# Mutating a minibinder against the sigma factor SigW

The target was the RNA polymerase sigma factor SigW from Eubacteriales.

Target sequence: MEEQEFIKKLKTKDENAFIYMVDLYKKRILSLCCSYTTDYYEAEDLSQEVFISVFNNIDKFREDCSFSTYLYKITTSKCIDYTRKRSIKNFLTGLFTFSKESEQDIDEQNFIRQSIQSLPLNLKTPLVLYYYIGLTQKEIANVLNLPLKTVEGRIYRAKNKLKNIIETEVHFYAKQKR

Starting binder sequence: MRPVDYQKQQFREFLKEELPGVKTPAEADDFFFKMIFKMQMLLFDLREATKSAEQRQEFQEFFLEQALAFLESQ

The predicted pose of the binder on its target:
Amino acid sequence: MEEQEFIKKLKTKDENAFIYMVDLYKKRILSLCCSYTTDYYEAEDLSQEVFISVFNNIDKFREDCSFSTYLYKITTSKCIDYTRKRSIKNFLTGLFTFSKESEQDIDEQNFIRQSIQSLPLNLKTPLVLYYYIGLTQKEIANVLNLPLKTVEGRIYRAKNKLKNIIETEVHFYAKQKR
Amino acid sequence: MRPVDYQKQQFREFLKEELPGVKTPAEADDFFFKMIFKMQMLLFDLREATKSAEQRQEFQEFFLEQALAFLESQ
Repeated sequence: MEEQEFIKKLKTKDENAFIYMVDLYKKRILSLCCSYTTDYYEAEDLSQEVFISVFNNIDKFREDCSFSTYLYKITTSKCIDYTRKRSIKNFLTGLFTFSKESEQDIDEQNFIRQSIQSLPLNLKTPLVLYYYIGLTQKEIANVLNLPLKTVEGRIYRAKNKLKNIIETEVHFYAKQKR
Repeated sequence: MRPVDYQKQQFREFLKEELPGVKTPAEADDFFFKMIFKMQMLLFDLREATKSAEQRQEFQEFFLEQALAFLESQ
């Protein structure tokens, strides 16, 4: 399906076009969302919010960039907002000492995900767009509305931080193999 | 074939296809990150294919072994 025809169908709220979009992008969007959430169910919920937001607001898309760029702009905006709201919620929970039961995936043993999640937000976002999505640094600069040199510097620093974290774990694993 | 064995095979195919093109230190640095993110994507697929926590842990240990071997080869 050609992109212009696909966008037209989305703008008419065609359910089959929506399903096609979700099938095409779900893994990529979920991978991004997992970088900003602590459990997998939160990542799934956030990704659903992204797709619902696209469906509800596609009539405002001016087609001044590719559909994928538009989708990644919405996704990163949602992920950043989620991170901010979660920080406020955690602060308020601590003030009121609520006992809060949440559904957690008790099997959430994911060293790689935790390493990526631990990165500062301004370093994490360009890194995950670069390696999960495969965008060029110029495309990332467009998605994030940043100077190209800023994106280049942030990816460089993000890679160094992530490498140090991963190498530490690999060496620790090697010692435990005894 | 267990789901974890299929995911290990997918990673080995990725290495077979991509590693021969890694010739310079800059390419090796970039490839290390490609390995990290490839493993995480395969782990997402594994999570959809099975609910076994043991298989997911086995896959993460497999990654650490591959990462160690790569770092030692550099």

All structures and binding effects here were computed, not measured, and may be mistaken.

## 1. F37K and L43D

With F37K and L43D, the predicted interaction with the target suffered greatly. Binder F37, on helix 2, had nestled among target I116, L127, V128, Y131, Y132 and L162, while binder L43 lay against target N110. The variant could not be placed reliably on the target. Burying a charge in that hydrophobic pocket was a likely cost, although the two mutations were not tested separately. The start remained the running best.

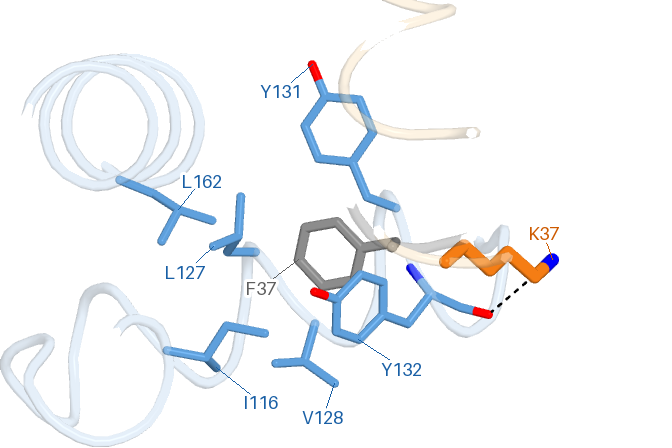
F37K beside target I116, L127, V128, Y131, Y132 and L162, with the old side chain gray, the new one orange and target residues blue. Here and below, any dashes link polar atoms that lie close in one sampled model; the discussion ignores those that don't recur across predictions.

## 2. F44L

F44L had the advantage over the running best in predicted binding. On helix 2, the phenylalanine had touched target S31, C34 and Y40, and leucine kept S31 and Y40. The shorter reach did not itself explain the gain, but a smaller hydrophobic side chain may have fitted more comfortably. F44L was carried forward.

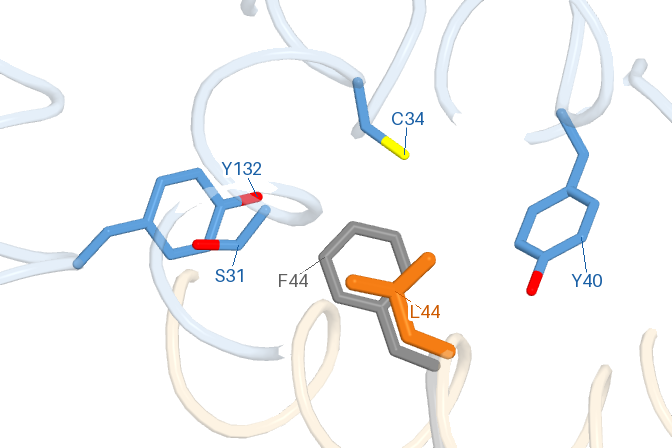
F44L with target S31, C34, Y40 and Y132.

## 3. Q40W

Q40W was expected to weaken the complex. Binder Q40, on helix 2, had hydrogen-bonded to target N110 while resting against I112, R113 and Y132. Tryptophan kept target I112 and Y132 and reached C34, S35 and I116, but gave up R113 and the hydrogen bond. The added nonpolar surface apparently could not replace glutamine's polar fit, and the mutation was dropped.

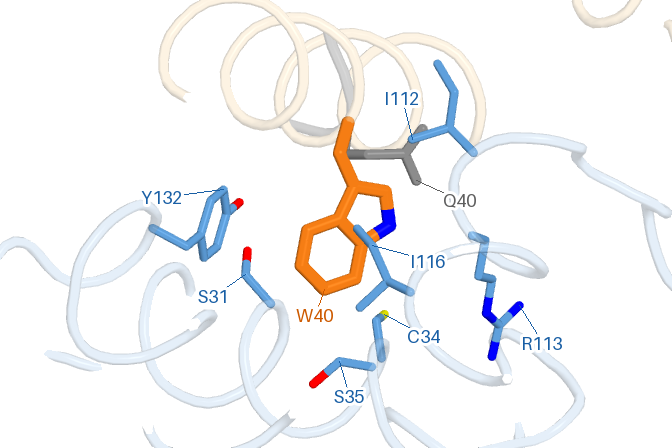
Q40W among target S31, C34, S35, I112, R113, I116 and Y132.

## 4. Q60L

The modelled interaction was essentially unaffected by Q60L. In the running best, this helix 3 glutamine simply leaned on target N110, and leucine, which is similar in size, did the same. Binder R56 also picked up a contact with target D107. The running best kept Q60.

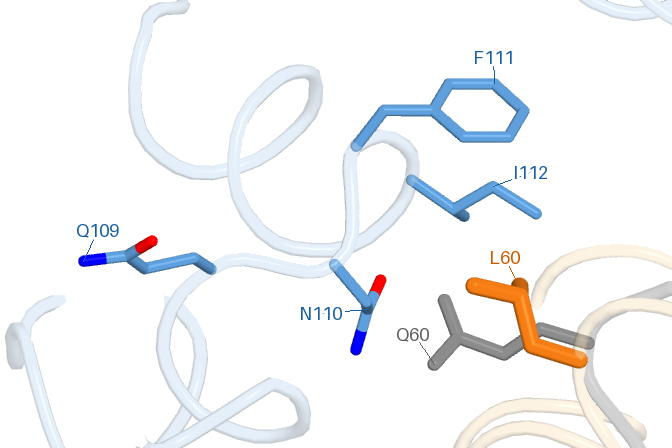
Q60L next to target Q109, N110, F111 and I112.

## 5. F33I

Between F33I and the running best, predicted binding favored the variant. Both side chains at this helix 2 position met target Y131, K159, L162 and K163. Nearby, the salt bridge to target K159 passed from binder D29 to D30, and binder I36 gained target L162. These shifts offered no clear cause for the improvement. F33I joined F44L in the running best.

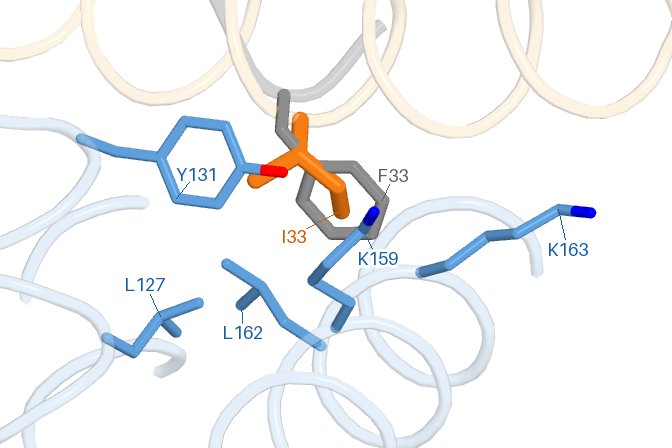
F33I with target L127, Y131, K159, L162 and K163.

## 6. L68E

L68E was expected to leave the strength of the complex about the same. On helix 3, glutamate preserved leucine's contacts with target V170 and A174 and added a salt bridge to K177. Charged groups must shed some water to pair up, which may be why the new bridge brought no net benefit. The mutation was not kept.

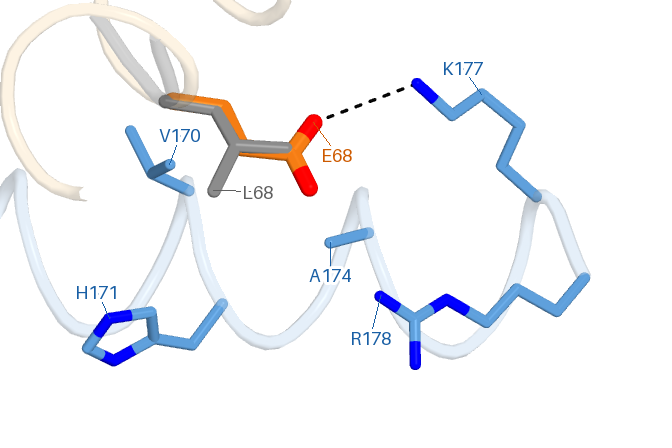
L68E near target V170, H171, A174, K177 and R178.

## 7. A67W

The computed interaction suffered with A67W. Binder A67, on helix 3, had only grazed target V170, whereas tryptophan spread across K163, I166, E167 and V170. Meanwhile, binder F32 lost target I166 and E167, suggesting that the large ring crowded out a neighbor already covering that surface. Alanine stayed.

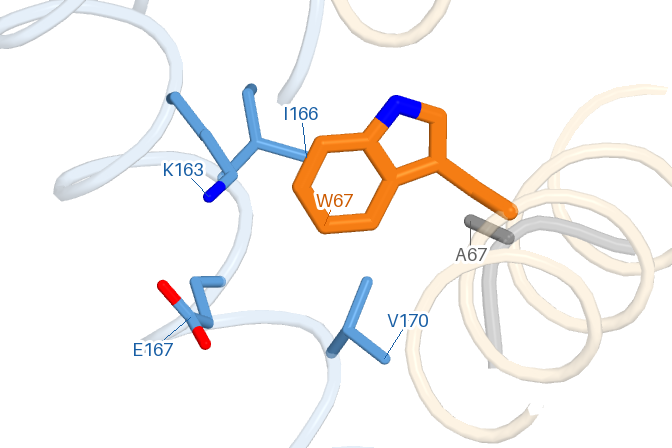
A67W beside target K163, I166, E167 and V170.

## 8. F37L and D45G

For F37L with D45G, the predicted advantage went to the running best by a wide margin. Both positions lay on helix 2. Leucine still reached target I116, Y131 and Y132, but no longer L127, V128 or L162, and glycine removed the salt bridge to target K27. Binder Q40 also lost its hydrogen bond to target N110. An underfilled pocket, the missing charge pair and glycine's tendency to loosen helices could each have contributed. Neither mutation was retained.

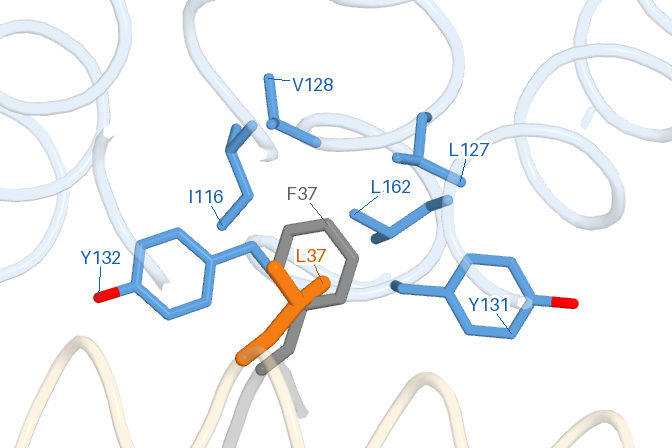
F37L among target I116, L127, V128, Y131, Y132 and L162.

## 9. K51N and R56S

Together, K51N and R56S were expected to strengthen the complex. Binder K51, in a loop, had made no lasting contact, and asparagine only brushed target Y41 and I106. On helix 3, R56S exchanged a salt bridge to target D107 for a glancing contact with I106.

Elsewhere, binder Q40, L43 and L44 gained target I116, I112 and L30, respectively, although binder D29 lost target K163 and binder I33 lost target L162. The shorter side chains may have let part of helix 2 settle closer, but neither could be credited alone. Both were carried forward.

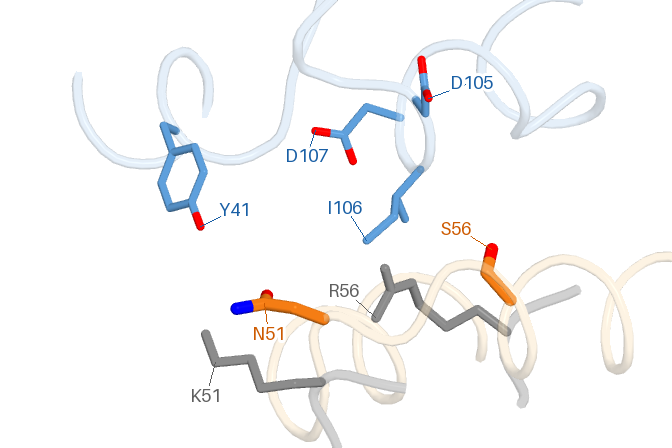
R56S and K51N with target Y41, D105, I106 and D107.

## 10. I33F

The predicted interaction was largely unaffected by I33F. Restoring phenylalanine kept target Y131, K159 and K163 and regained L162, while the salt bridge to K159 moved from binder D30 back to D29. Isoleucine's advantage in design 5 may therefore have depended on the surrounding sequence. I33 stayed in the running best.

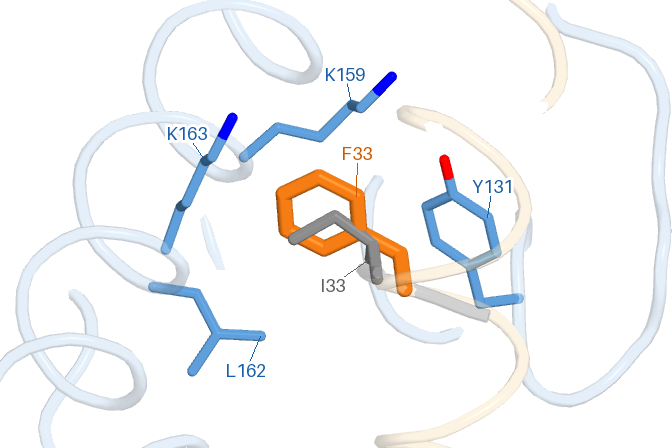
I33F beside target Y131, K159, L162 and K163.

## 11. L44F and A67L

L44F with A67L fell behind the running best in modelled binding. Binder F44 touched target L30, C34 and Y40, just as leucine had, and binder L67 made fuller contact with target V170. However, binder Q40 lost its hydrogen bond to target N110, binder E48 its salt bridge to target K27, and binder L43 its contact with target I112. The result agreed with the preference for leucine in design 2, though bulk at position 67 could also have mattered. Both mutations were discarded.

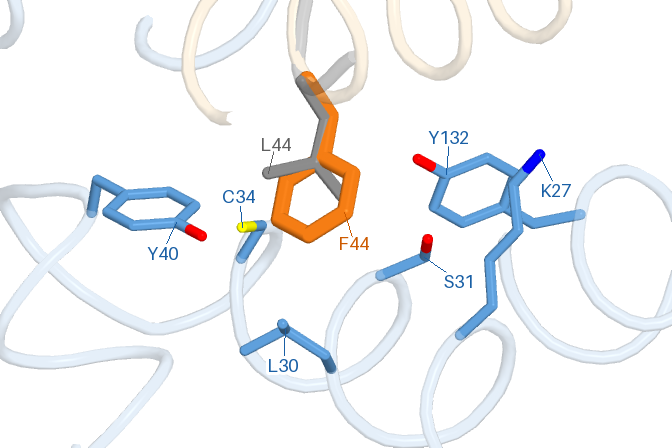
L44F with target K27, L30, S31, C34, Y40 and Y132.

## 12. Q60F

Q60F was predicted to weaken the complex. In this running best, binder Q60 hydrogen-bonded to the backbone of target Q109 and F111. Phenylalanine lay against target F111 and I112 but could not form those bonds, and binder Q40, L43 and E48 lost contacts too. Because leucine had been tolerated here in an earlier background, the ring's bulk may have mattered more than its lack of polarity. Glutamine was retained.

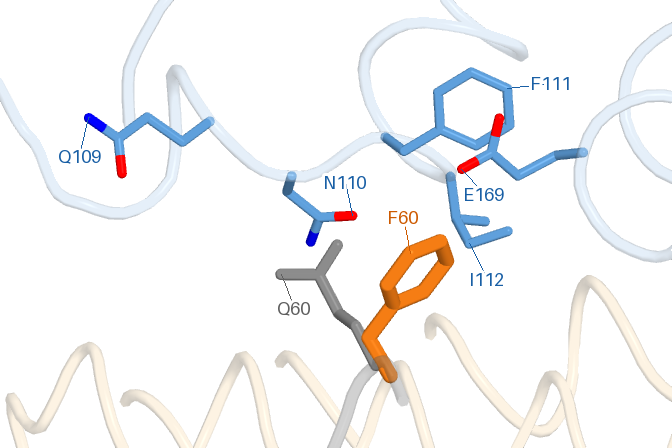
Q60F near target Q109, N110, F111, I112 and E169.

## 13. D30E and L64R

With D30E and L64R, the computed interaction hardly changed in strength. On helix 2, binder E30 reproduced aspartate's hydrogen bond to target Y131 and salt bridge to K159. On helix 3, binder R64 kept target F111 and Y173, lost V170 and formed a salt bridge with E169. The charge pair may have offset the lost hydrophobic contact. Neither mutation was adopted.

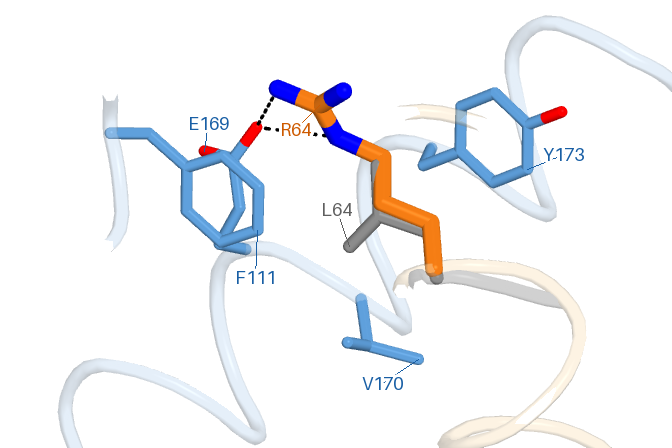
L64R beside target F111, E169, V170 and Y173.

## 14. D30E and A53P

D30E with A53P roughly tied the running best in predicted binding. Binder E30 again held target Y131 and K159, while A53P removed a faint contact with target I106. Proline often disrupts helices, but its place near the start of helix 3 probably made it easier to accommodate. The running best stood.

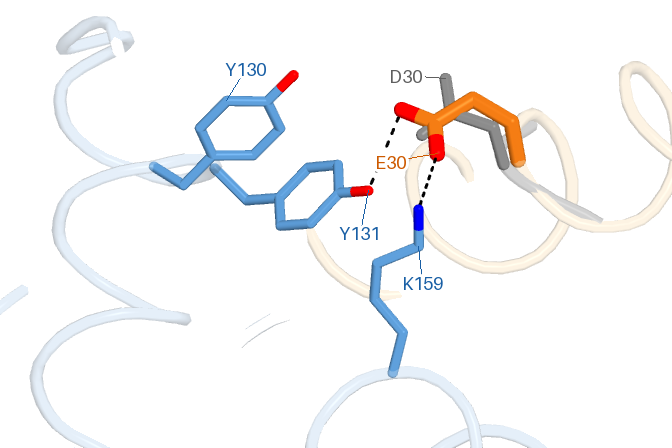
D30E with target Y130, Y131 and K159.

## 15. F37Y

F37Y was expected to weaken the complex severely. Tyrosine kept most of phenylalanine's pocket contacts but lost target L162. Binder D30 also lost its salt bridge to target K159, binder Q40 its hydrogen bond to target N110, and binder L44 its contact with target L30. The only addition was a hydroxyl, which plausibly fitted poorly in the hydrophobic pocket and shifted helix 2. F37 was kept.

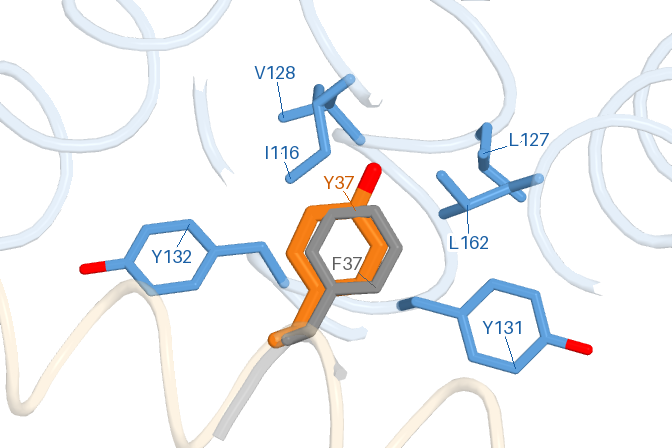
F37Y among target I116, L127, V128, Y131, Y132 and L162.

## The final design

Design 9 was the best overall. It carried F33I, F44L, K51N and R56S, had a confidently modelled interface, and was predicted to bind far better than the start.

Final binder sequence: MRPVDYQKQQFREFLKEELPGVKTPAEADDFFIKMIFKMQMLLLDLREATNSAEQSQEFQEFFLEQALAFLESQ

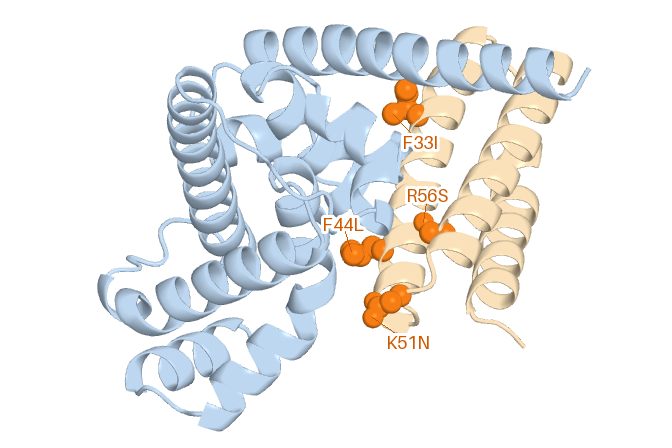
The final complex, with the target pale blue, the binder pale orange and side chains that differ from the start as orange spheres.

## What SigW wants from a binder

The predictions favored an interface built on binder helices 2 and 3, with F37 filling the hydrophobic pocket between target I116, L127, V128, Y131, Y132 and L162. Every design that replaced F37 fared far worse, although only tyrosine was tested alone.

Along binder helix 2, they favored glutamine at 40 for its hydrogen bond to target N110, leucine over phenylalanine at 44, and a hydrophobic residue at 33, where isoleucine matched or beat phenylalanine. Either acidic residue served at 30, opposite target K159, and binder D45 and E48 paired with target K27. Short polar residues at binder 51 and 56 were favored as a pair.

On binder helix 3, the predictions accepted glutamine or leucine at 60 and preferred a small residue at 67. Positions 64 and 68 tolerated long charged side chains facing an opposite charge, without gaining from them. The changes to avoid were polar or smaller replacements for F37 and large aromatic rings at 40, 60 or 67, where new contacts came at the expense of existing ones.